Sequence changes in an antibody Fv modelled against an NtrC family response regulator

The target was a DNA-binding response regulator of the NtrC family from Hyphomicrobiales, and the sequence used may represent just one of its domains. The site was a largely helical surface bordered by short stretches of strand and by loops rich in aspartate.

Target sequence: MAPFRVLILEDDAILALDLATIVCCWTDADVTSCRSVAQARRALSGGFDFALLDVDVQDGKSYEFARSLKDRSLPFAFVSGSDADDAPDELRDAAFISKPYDQRAIERLVAANAGARRHP

Starting Fv, heavy chain (HC) and light chain (LC) variable domains: VH: EVQLLESGPELVRLGASVKVSCKASGYTFTRYPMYWVKQSHGKSLEWIGYIVPNNGSTSYNQKFKGKATLTVDKSSSTAFMHLNSLTSEDSAVYYCARFRPSGGGGTPDDYWGQGTSVTVSS VL: DIVMTQAAPSVPVTPGESVSISCRSSKSDNSSKGSNNLYWFLQRPGQSPQLLIYRASNRYSGVPDRFSGSGSGTAFTLRISKVEAEDVGVYYCMQIDVYSFTFGGGTKLDVK

The two are predicted to dock like this:
Amino acid sequence: MAPFRVLILEDDAILALDLATIVCCWTDADVTSCRSVAQARRALSGGFDFALLDVDVQDGKSYEFARSLKDRSLPFAFVSGSDADDAPDELRDAAFISKPYDQRAIERLVAANAGARRHP
Amino acid sequence: EVQLLESGPELVRLGASVKVSCKASGYTFTRYPMYWVKQSHGKSLEWIGYIVPNNGSTSYNQKFKGKATLTVDKSSSTAFMHLNSLTSEDSAVYYCARFRPSGGGGTPDDYWGQGTSVTVSS
Amino acid sequence: DIVMTQAAPSVPVTPGESVSISCRSSKSDNSSKGSNNLYWFLQRPGQSPQLLIYRASNRYSGVPDRFSGSGSGTAFTLRISKVEAEDVGVYYCMQIDVYSFTFGGGTKLDVK
Repeated sequence: MAPFRVLILEDDAILALDLATIVCCWTDADVTSCRSVAQARRALSGGFDFALLDVDVQDGKSYEFARSLKDRSLPFAFVSGSDADDAPDELRDAAFISKPYDQRAIERLVAANAGARRHP
Repeated sequence: EVQLLESGPELVRLGASVKVSCKASGYTFTRYPMYWVKQSHGKSLEWIGYIVPNNGSTSYNQKFKGKATLTVDKSSSTAFMHLNSLTSEDSAVYYCARFRPSGGGGTPDDYWGQGTSVTVSS
Repeated sequence: DIVMTQAAPSVPVTPGESVSISCRSSKSDNSSKGSNNLYWFLQRPGQSPQLLIYRASNRYSGVPDRFSGSGSGTAFTLRISKVEAEDVGVYYCMQIDVYSFTFGGGTKLDVK
């Protein structure tokens, strides 16, 4: 079975590490952490099953990147201190976890998306 | 109560290998990475790496790649650090730690083993 | 590669006095939100390290309020007011990046 591949966009190194370890502790996932939208766009060619996105990173907001994921039918969720209602209309139905986040909320989100990809 | 119990002191010969264990209790072992830290006598702390017990994934400080190998046994809730090709530079106290620098933007976790002294003799 | 510098290897202090311990990083850690990734640890004689301060200024659970941290960018300070005999030990700063943890050389607090 191919590994569950997760992209994490977060420019706070401590939170990027925290999210990566939650993902790896609850699934057999390969994680790629990116600190900028530019880096995340370059990483996309590697192929992913799911993404966790902060809204505000060093090179701007991730909304246009998230839209490109939506266009590829790549599931994603926002993990951010930004207001969910600030998202463009077409992204307002995306899953959104507010910072500071509960570890269990991240676990449930990742497990649901890993389960949806896998057969049962 | 979270506890990390490390194996006892080791006296080993130049060129040999040693395996240090860290038995975890008081929490779900597979949910938290285990960190390893070196402290040479009279010197600062150096992190070695961490291991994710669920799937065995590791991350190493570049200085310790090829020197240290981190593994786990999930059934005994025990983490291991294997040091190969020992030299006098490897004489140190080695700690395991359950360290989580920020729980979602909240309070970290900080739990340490008692340390294992490794002495490399000629 | 980050270098963490604690210029004072030892600081003598009398119980009841206040002391400051400095830490300097060779590289500022910048996030879009200005978050700090600087941590302070205490290692008492014969004991394992223990966390005192996280993200430069937040006290860890159970740490007395006589300990406080400050600073940003590349310059950080740990302050201990009304030093007690039990505060003896070596104080380490540490900076975290995604794949690296870098400790300072330590500052020994020599409580008389």

All structures were computed, and the effect of each change was judged from the predicted interface without any measurement. Numbering is sequential along each chain. Antibody residues carry HC or LC, and residues without a prefix belong to the target.

In the starting model, LC CDR1 faced the acidic residues Asp11, Asp12 and Asp54. Side chains from both chains gathered around Ile14 and Leu17 on the helix, while HC CDR1 and CDR2 covered its far end, from Thr21 to Trp26. Each mutant was built on, and compared with, the best design up to that point, called the parent sequence.

Mutant 1. Changing LC valine 98 to glutamate, in CDR3, left computed binding about where it was. The valine had rested against Ala13, whereas the glutamate only grazed Ala13 and Arg35 and formed no salt bridge with the arginine. Elsewhere, LC Lys33 gained a salt bridge to Glu10 and LC Tyr99 a hydrogen bond to Ser33. These polar gains may have offset a small hydrophobic loss. The change was not kept.

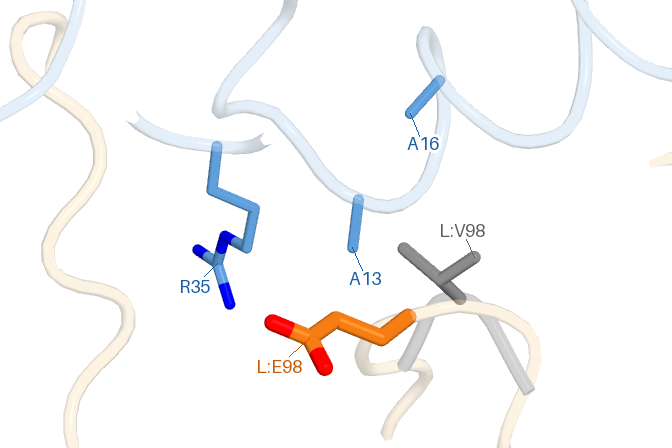
LC valine 98 to glutamate near Ala13, Ala16 and Arg35, with the old side chain in gray, the new one in orange and target residues in blue. Each close-up shows one of several predicted models, with close polar atoms joined by dashes; the text goes by what most predictions agree on, which may be fewer bonds.

Mutant 2. HC threonine 58 to lysine, in CDR2, gave a better predicted binder. Neither side chain made a steady contact with the target, so the contacts did not explain the gain. An indirect effect on the loop or on overall charge was possible but not shown. This mutant became the parent sequence.

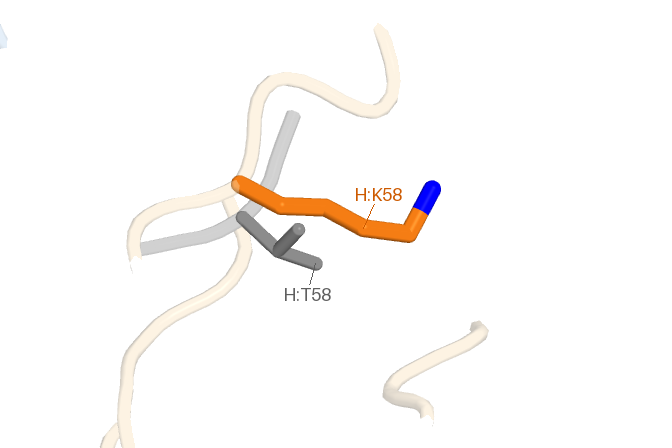
HC threonine 58 to lysine, with no target residue near enough to be drawn.

Mutant 3. Two changes in LC CDR3, tyrosine 99 to phenylalanine and phenylalanine 101 to tryptophan, together lowered computed binding. LC Tyr99 had only brushed Ser33, and its replacement settled against Leu17 and Ala20. However, LC Trp101 lost the contact that the phenylalanine had made with Leu17, and LC Ile96 came away from Ile14, although HC Pro101 gained contact with Asp18. The larger indole may have fitted poorly at this hydrophobic patch, but the two changes were not tested separately. Both were dropped.

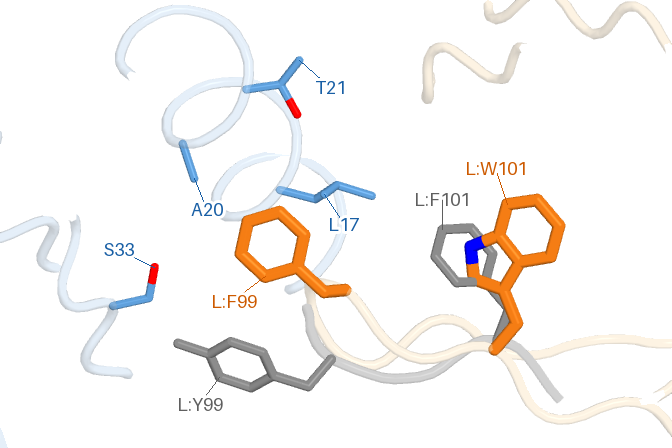
LC tyrosine 99 to phenylalanine and LC phenylalanine 101 to tryptophan, with Leu17, Ala20, Thr21 and Ser33.

Mutant 4. With HC phenylalanine 99 changed to arginine, in CDR3, computed binding was essentially unchanged. Neither residue engaged the target steadily in these models, which was consistent with such a large chemical difference having so little effect. The parent sequence stayed as it was.

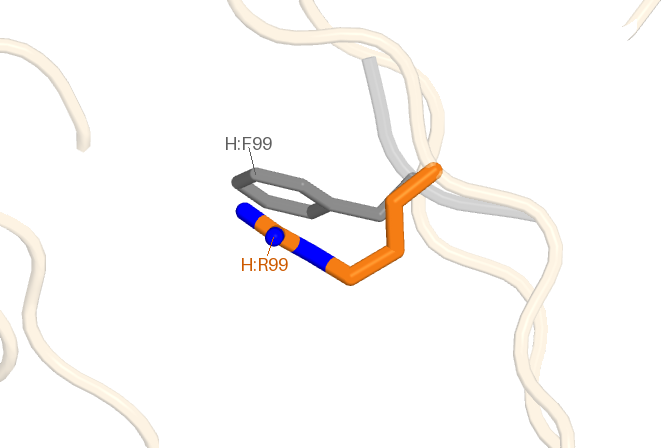
HC phenylalanine 99 to arginine, with no target residue within drawing range.

Mutant 5. HC asparagine 55 to histidine, in CDR2, made a poorer predicted binder. The asparagine had lain against Cys24 and hydrogen-bonded to the backbone of Cys24 and Thr27, where the helix gives way to a loop. Histidine kept the bond to Thr27 and leaned on that residue, but lost its hold on Cys24. A compact amide suits the exposed backbone at a helix end, and the ring probably gave up part of that fit without enough in return. The asparagine was retained.

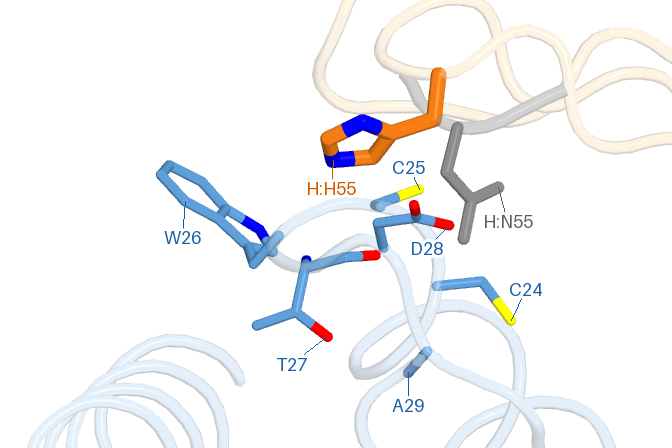
HC asparagine 55 to histidine beside the target segment from Cys24 to Ala29.

Mutant 6. Combining HC asparagine 55 to arginine with HC glycine 104 to tyrosine, in CDR3, produced a predicted binder on a par with the parent sequence. HC Arg55 gave up the backbone hydrogen bonds and instead reached Pro3 and formed salt bridges with Asp28 and Asp30. HC Tyr104 lost the glycine's main-chain hydrogen bond to Tyr101 but lay against Leu15, Lys99, Pro100 and Tyr101. Other contacts shifted too, with HC Val52 leaving Cys25 and LC Ile96 leaving Ile14. Gains and losses seemed to cancel, and neither change was carried forward.

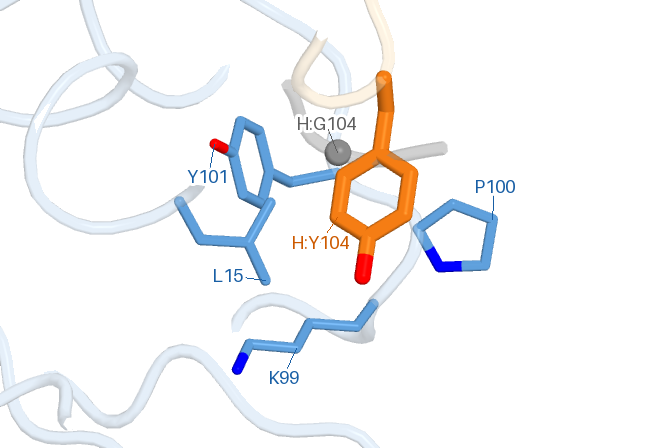
HC glycine 104 to tyrosine, with Leu15, Lys99, Pro100 and Tyr101.

Mutant 7. Computed binding went up when HC proline 33 to leucine, in CDR1, was paired with HC glycine 103 to serine, in CDR3. The leucine kept the proline's contact with Thr21 and extended to Trp26. HC Val52 and the backbone of HC Thr30 also engaged Trp26, while HC Arg31 left it, and LC Tyr99 gained contact with Leu17. HC Ser103, like the glycine before it, only skimmed the target, now at Pro100 and Tyr101. Better packing along the helix was one possible cause and an altered CDR3 conformation another, so neither change could be credited alone. Both entered the parent sequence.

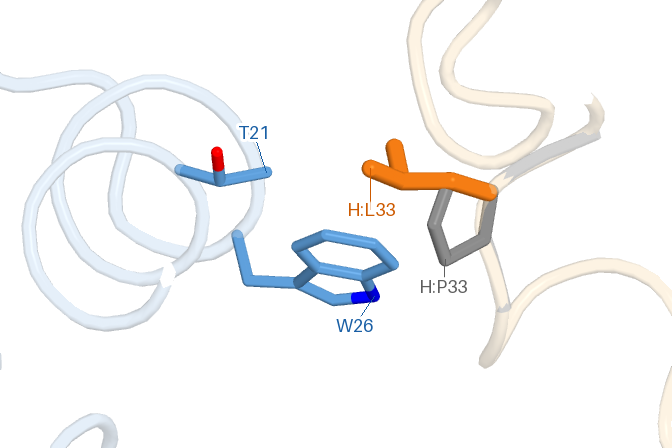
HC proline 33 to leucine with Thr21 and Trp26, the old binder superimposed on the new pose.

Mutant 8. HC valine 52 to isoleucine, in CDR2, together with LC asparagine 30 to glycine, in CDR1, yielded a poorer predicted binder. The valine had sat against Cys25 and Trp26, but the isoleucine kept only a faint touch on Cys25. HC Thr30 and HC Leu33 also lost Trp26, and HC Asn55 lost its packing against Cys25. On the other side, only a marginal contact between LC Asn30 and Gln58 disappeared. The extra carbon may have unsettled a close fit, although the glycine could also have loosened its own loop. The pair was discarded.

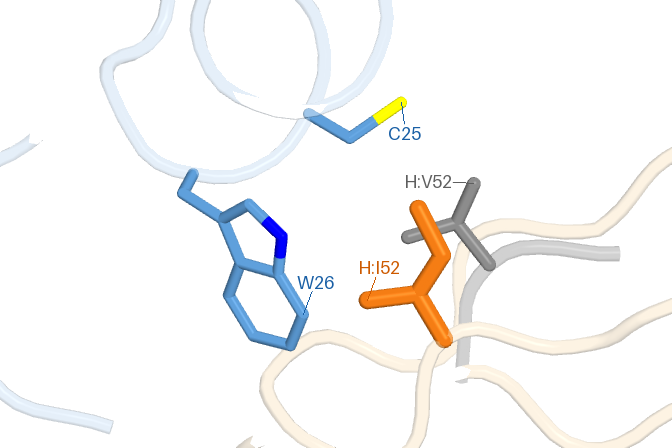
HC valine 52 to isoleucine next to Cys25 and Trp26.

Mutant 9. Changing HC glycine 104 to glutamate and LC isoleucine 96 to tyrosine, each in its CDR3, sent computed binding sharply down. The glutamate lost the main-chain hydrogen bond to Tyr101 and lay against Leu15, Lys99 and Pro100 without forming a salt bridge. LC Tyr96 kept the contact with Ile14 and added Leu17, while the HC contacts around Cys25 and Trp26 rearranged. Because tyrosine at HC position 104 had been tolerated in mutant 6, bulk there seemed an unlikely sole cause. An unpaired charge on a partly nonpolar surface, or crowding by LC Tyr96, was more plausible. Neither change was kept.

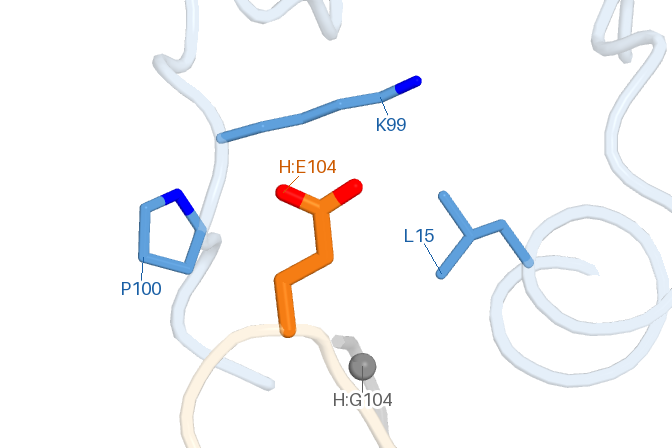
HC glycine 104 to glutamate with Leu15, Lys99 and Pro100, the old binder overlaid on the new pose.

Mutant 10. The CDR1 changes HC arginine 31 to asparagine and LC asparagine 37 to tryptophan made a much poorer predicted binder. HC Arg31 had formed a salt bridge with Glu107, though close to the like charge of Arg104, and the asparagine exchanged this for contact with Trp26. LC Trp37 still touched Ile14 but now also pressed on Asp12, and HC Asn55 lost its packing against Cys25. The lost ion pair may have mattered, as may a large ring beside a carboxylate that favors polar partners. The parent sequence was left unchanged.

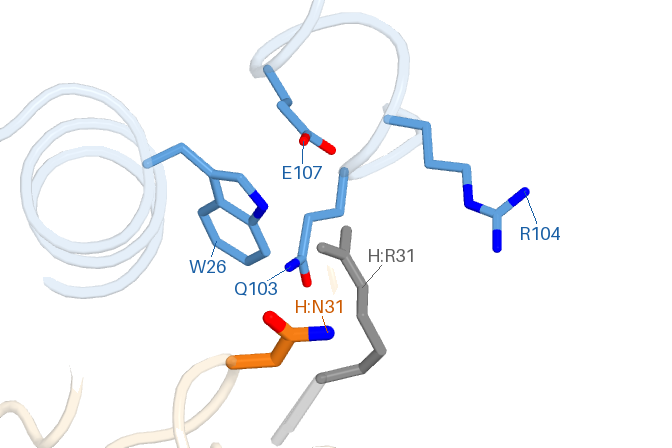
HC arginine 31 to asparagine, with Trp26, Gln103, Arg104 and Glu107.

Mutant 11. Computed binding fell with HC serine 102 to valine and LC valine 98 to proline, both in CDR3 loops. The old residues had made only glancing contacts, whereas HC Val102 rested on Ile14 and Leu15 and LC Pro98 on Ala13. Farther along the helix, HC Thr30, HC Leu33 and HC Val52 all lost Trp26, although HC Arg31 picked it up and HC Arg100 gained a hydrogen bond to Gln103. Both new residues restrict the backbone, so the added local packing may have come at a cost to the overall fit. Both were set aside.

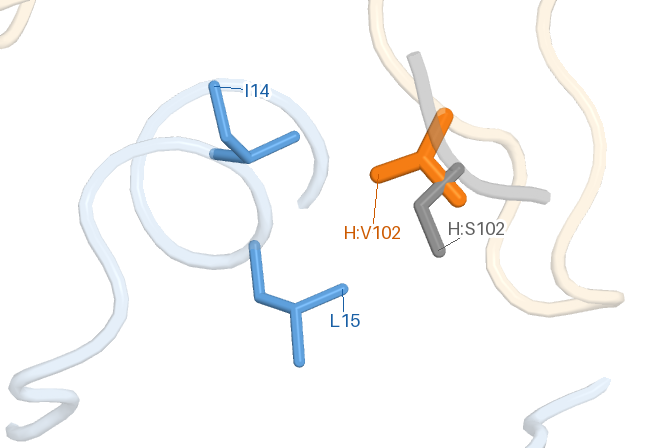
HC serine 102 to valine against Ile14 and Leu15.

Mutant 12. HC serine 102 to asparagine, with LC serine 31 to lysine in CDR1, gave a far poorer predicted binder. HC Asn102 rested on Ile14. LC Ser31 had lightly touched Asp11 and Asp12, and the lysine contacted both and formed salt bridges with Asp11 and Asp54, while approaching the positive Lys99. LC Lys33 had paired with those same aspartates in the starting model, so another lysine may have crowded the pocket. HC Thr30 and HC Leu33 again lost Trp26. The contributions of the two changes could not be separated, and neither was retained.

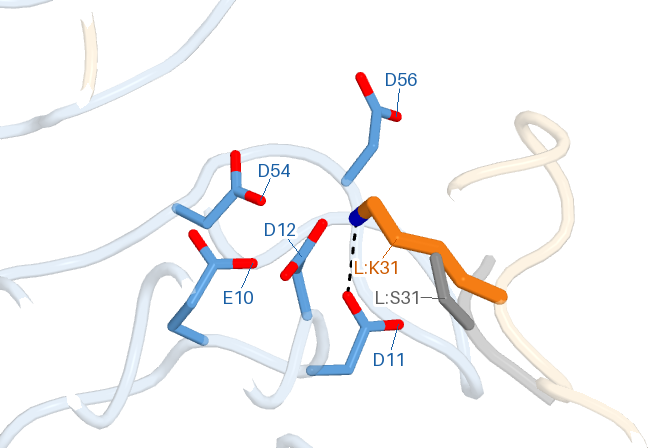
LC serine 31 to lysine among Glu10, Asp11, Asp12, Asp54 and Asp56.

Mutant 13. Changing HC leucine 33 to glutamine made no appreciable difference to computed binding. The glutamine kept contact with Thr21 but not Trp26, and HC Asn55 lost a hydrogen bond to the Cys25 backbone. This suggested that the leucine's contact with Trp26 was dispensable, and cautioned against blaming its loss for the earlier declines. Leucine remained in the parent sequence.

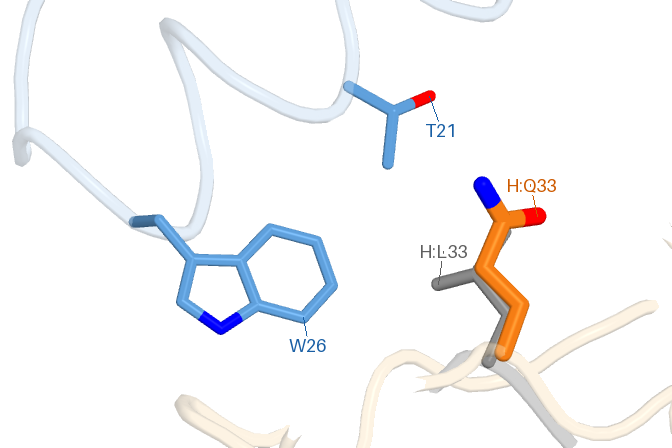
HC leucine 33 to glutamine near Thr21 and Trp26.

Mutant 14. When HC serine 102 to glutamate was combined with LC serine 32 to leucine, in CDR1, computed binding dropped steeply. Like the serine, HC Glu102 only grazed Ile14, Leu15 and Asp18, but it brought a negative charge near that aspartate. LC Leu32 kept the main-chain hydrogen bond to Asp11, lost the one made by the serine hydroxyl, and shifted from Gln58 to Asp56 and Val57. The contacts around Trp26 rearranged as in mutant 11. Either charge repulsion or a nonpolar group among the acidic loops could have been responsible. Both serines were kept.

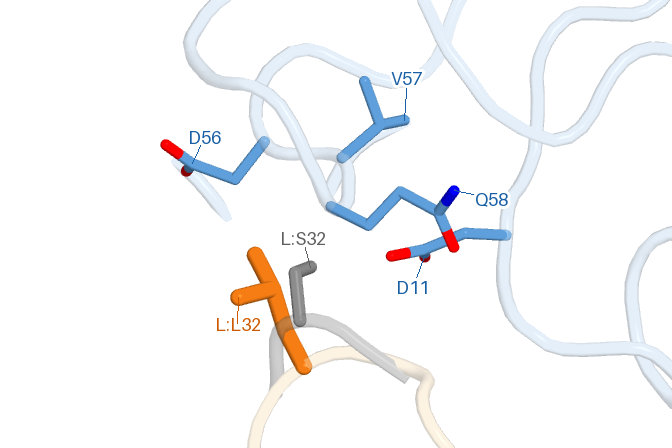
LC serine 32 to leucine, with Asp11, Asp56, Val57 and Gln58.

Mutant 15. HC phenylalanine 99 to arginine, with LC tyrosine 39 to phenylalanine in CDR1, produced a far better predicted binder. Where HC Phe99 had made no steady contact, the arginine lay along Leu17 and formed a salt bridge with Asp18, suiting both its aliphatic stem and its charged tip. LC Phe39 kept the tyrosine's contact with Ile14. HC Tyr50 gained Leu17, HC Val52 gained Cys24, and HC Arg31 moved from Arg104 and Glu107 to Trp26, which HC Thr30 released. The same arginine had been neutral in mutant 4, so any benefit from it apparently depended on losing the LC hydroxyl, on the changes from mutant 7, or on both. The pair was kept.

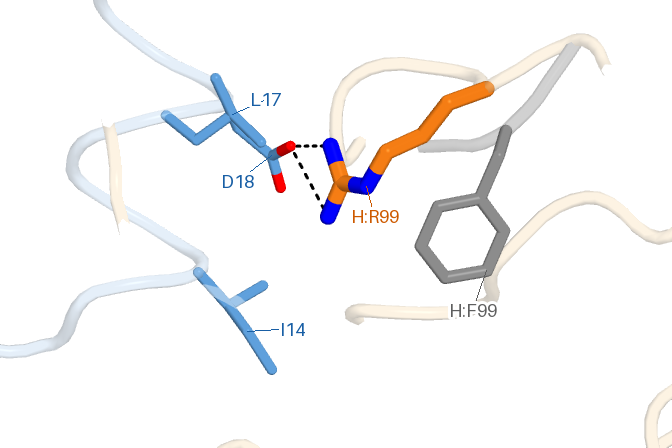
HC phenylalanine 99 to arginine with Ile14, Leu17 and Asp18, the old binder superimposed on the new pose.

Mutant 15 was the best design overall, a far better predicted binder than the starting Fv, and its interface was modelled with confidence. It carried HC Leu33, HC Lys58, HC Arg99, HC Ser103 and LC Phe39.

Final sequence: VH: EVQLLESGPELVRLGASVKVSCKASGYTFTRYLMYWVKQSHGKSLEWIGYIVPNNGSKSYNQKFKGKATLTVDKSSSTAFMHLNSLTSEDSAVYYCARRRPSSGGGTPDDYWGQGTSVTVSS VL: DIVMTQAAPSVPVTPGESVSISCRSSKSDNSSKGSNNLFWFLQRPGQSPQLLIYRASNRYSGVPDRFSGSGSGTAFTLRISKVEAEDVGVYYCMQIDVYSFTFGGGTKLDVK

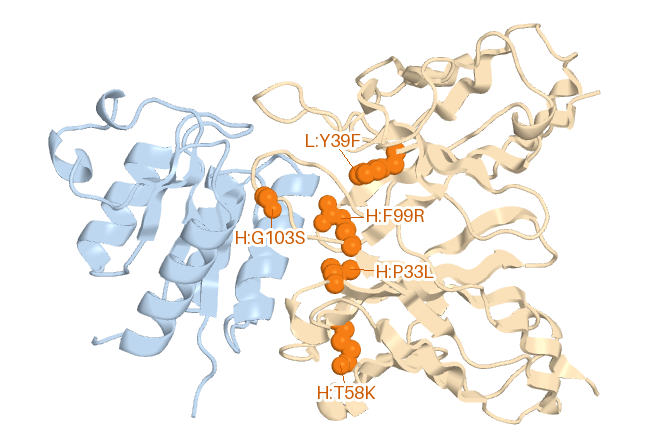
The whole final complex, with the target in pale blue, the binder in pale orange and the side chains that differ from the start as orange spheres.

Taken together, the predictions favored a close, moderately sized hydrophobic cover for the helix, with LC Phe39 and LC Ile96 on Ile14, and LC Phe101 and HC Tyr50 on Leu17. Beside this patch they favored HC Arg99 paired with Asp18, in the sequence context that let it reach. At the end of the helix, the favored residues were a compact valine at HC 52 and asparagines at HC 54 and 55, whose amides bonded to the target backbone between Cys24 and Ala29. The acidic loops were met by small hydroxyl side chains at LC 31, 32 and 35, with LC Lys33 pairing with Asp11 and Asp54, and LC Arg55 with Asp12. HC 33 accepted leucine or glutamine, and HC Lys58 helped without an evident contact.

The predictions argued against histidine at HC 55. Less firmly, since these changes came in pairs, they disfavored larger aromatics at LC 37, 96 and 101, glutamate at HC 102 or 104, any tested replacement of HC Ser102, and lysine at LC 31 or leucine at LC 32. Added packing or salt bridges were not enough in themselves, and the models favored keeping small polar residues where they already fitted.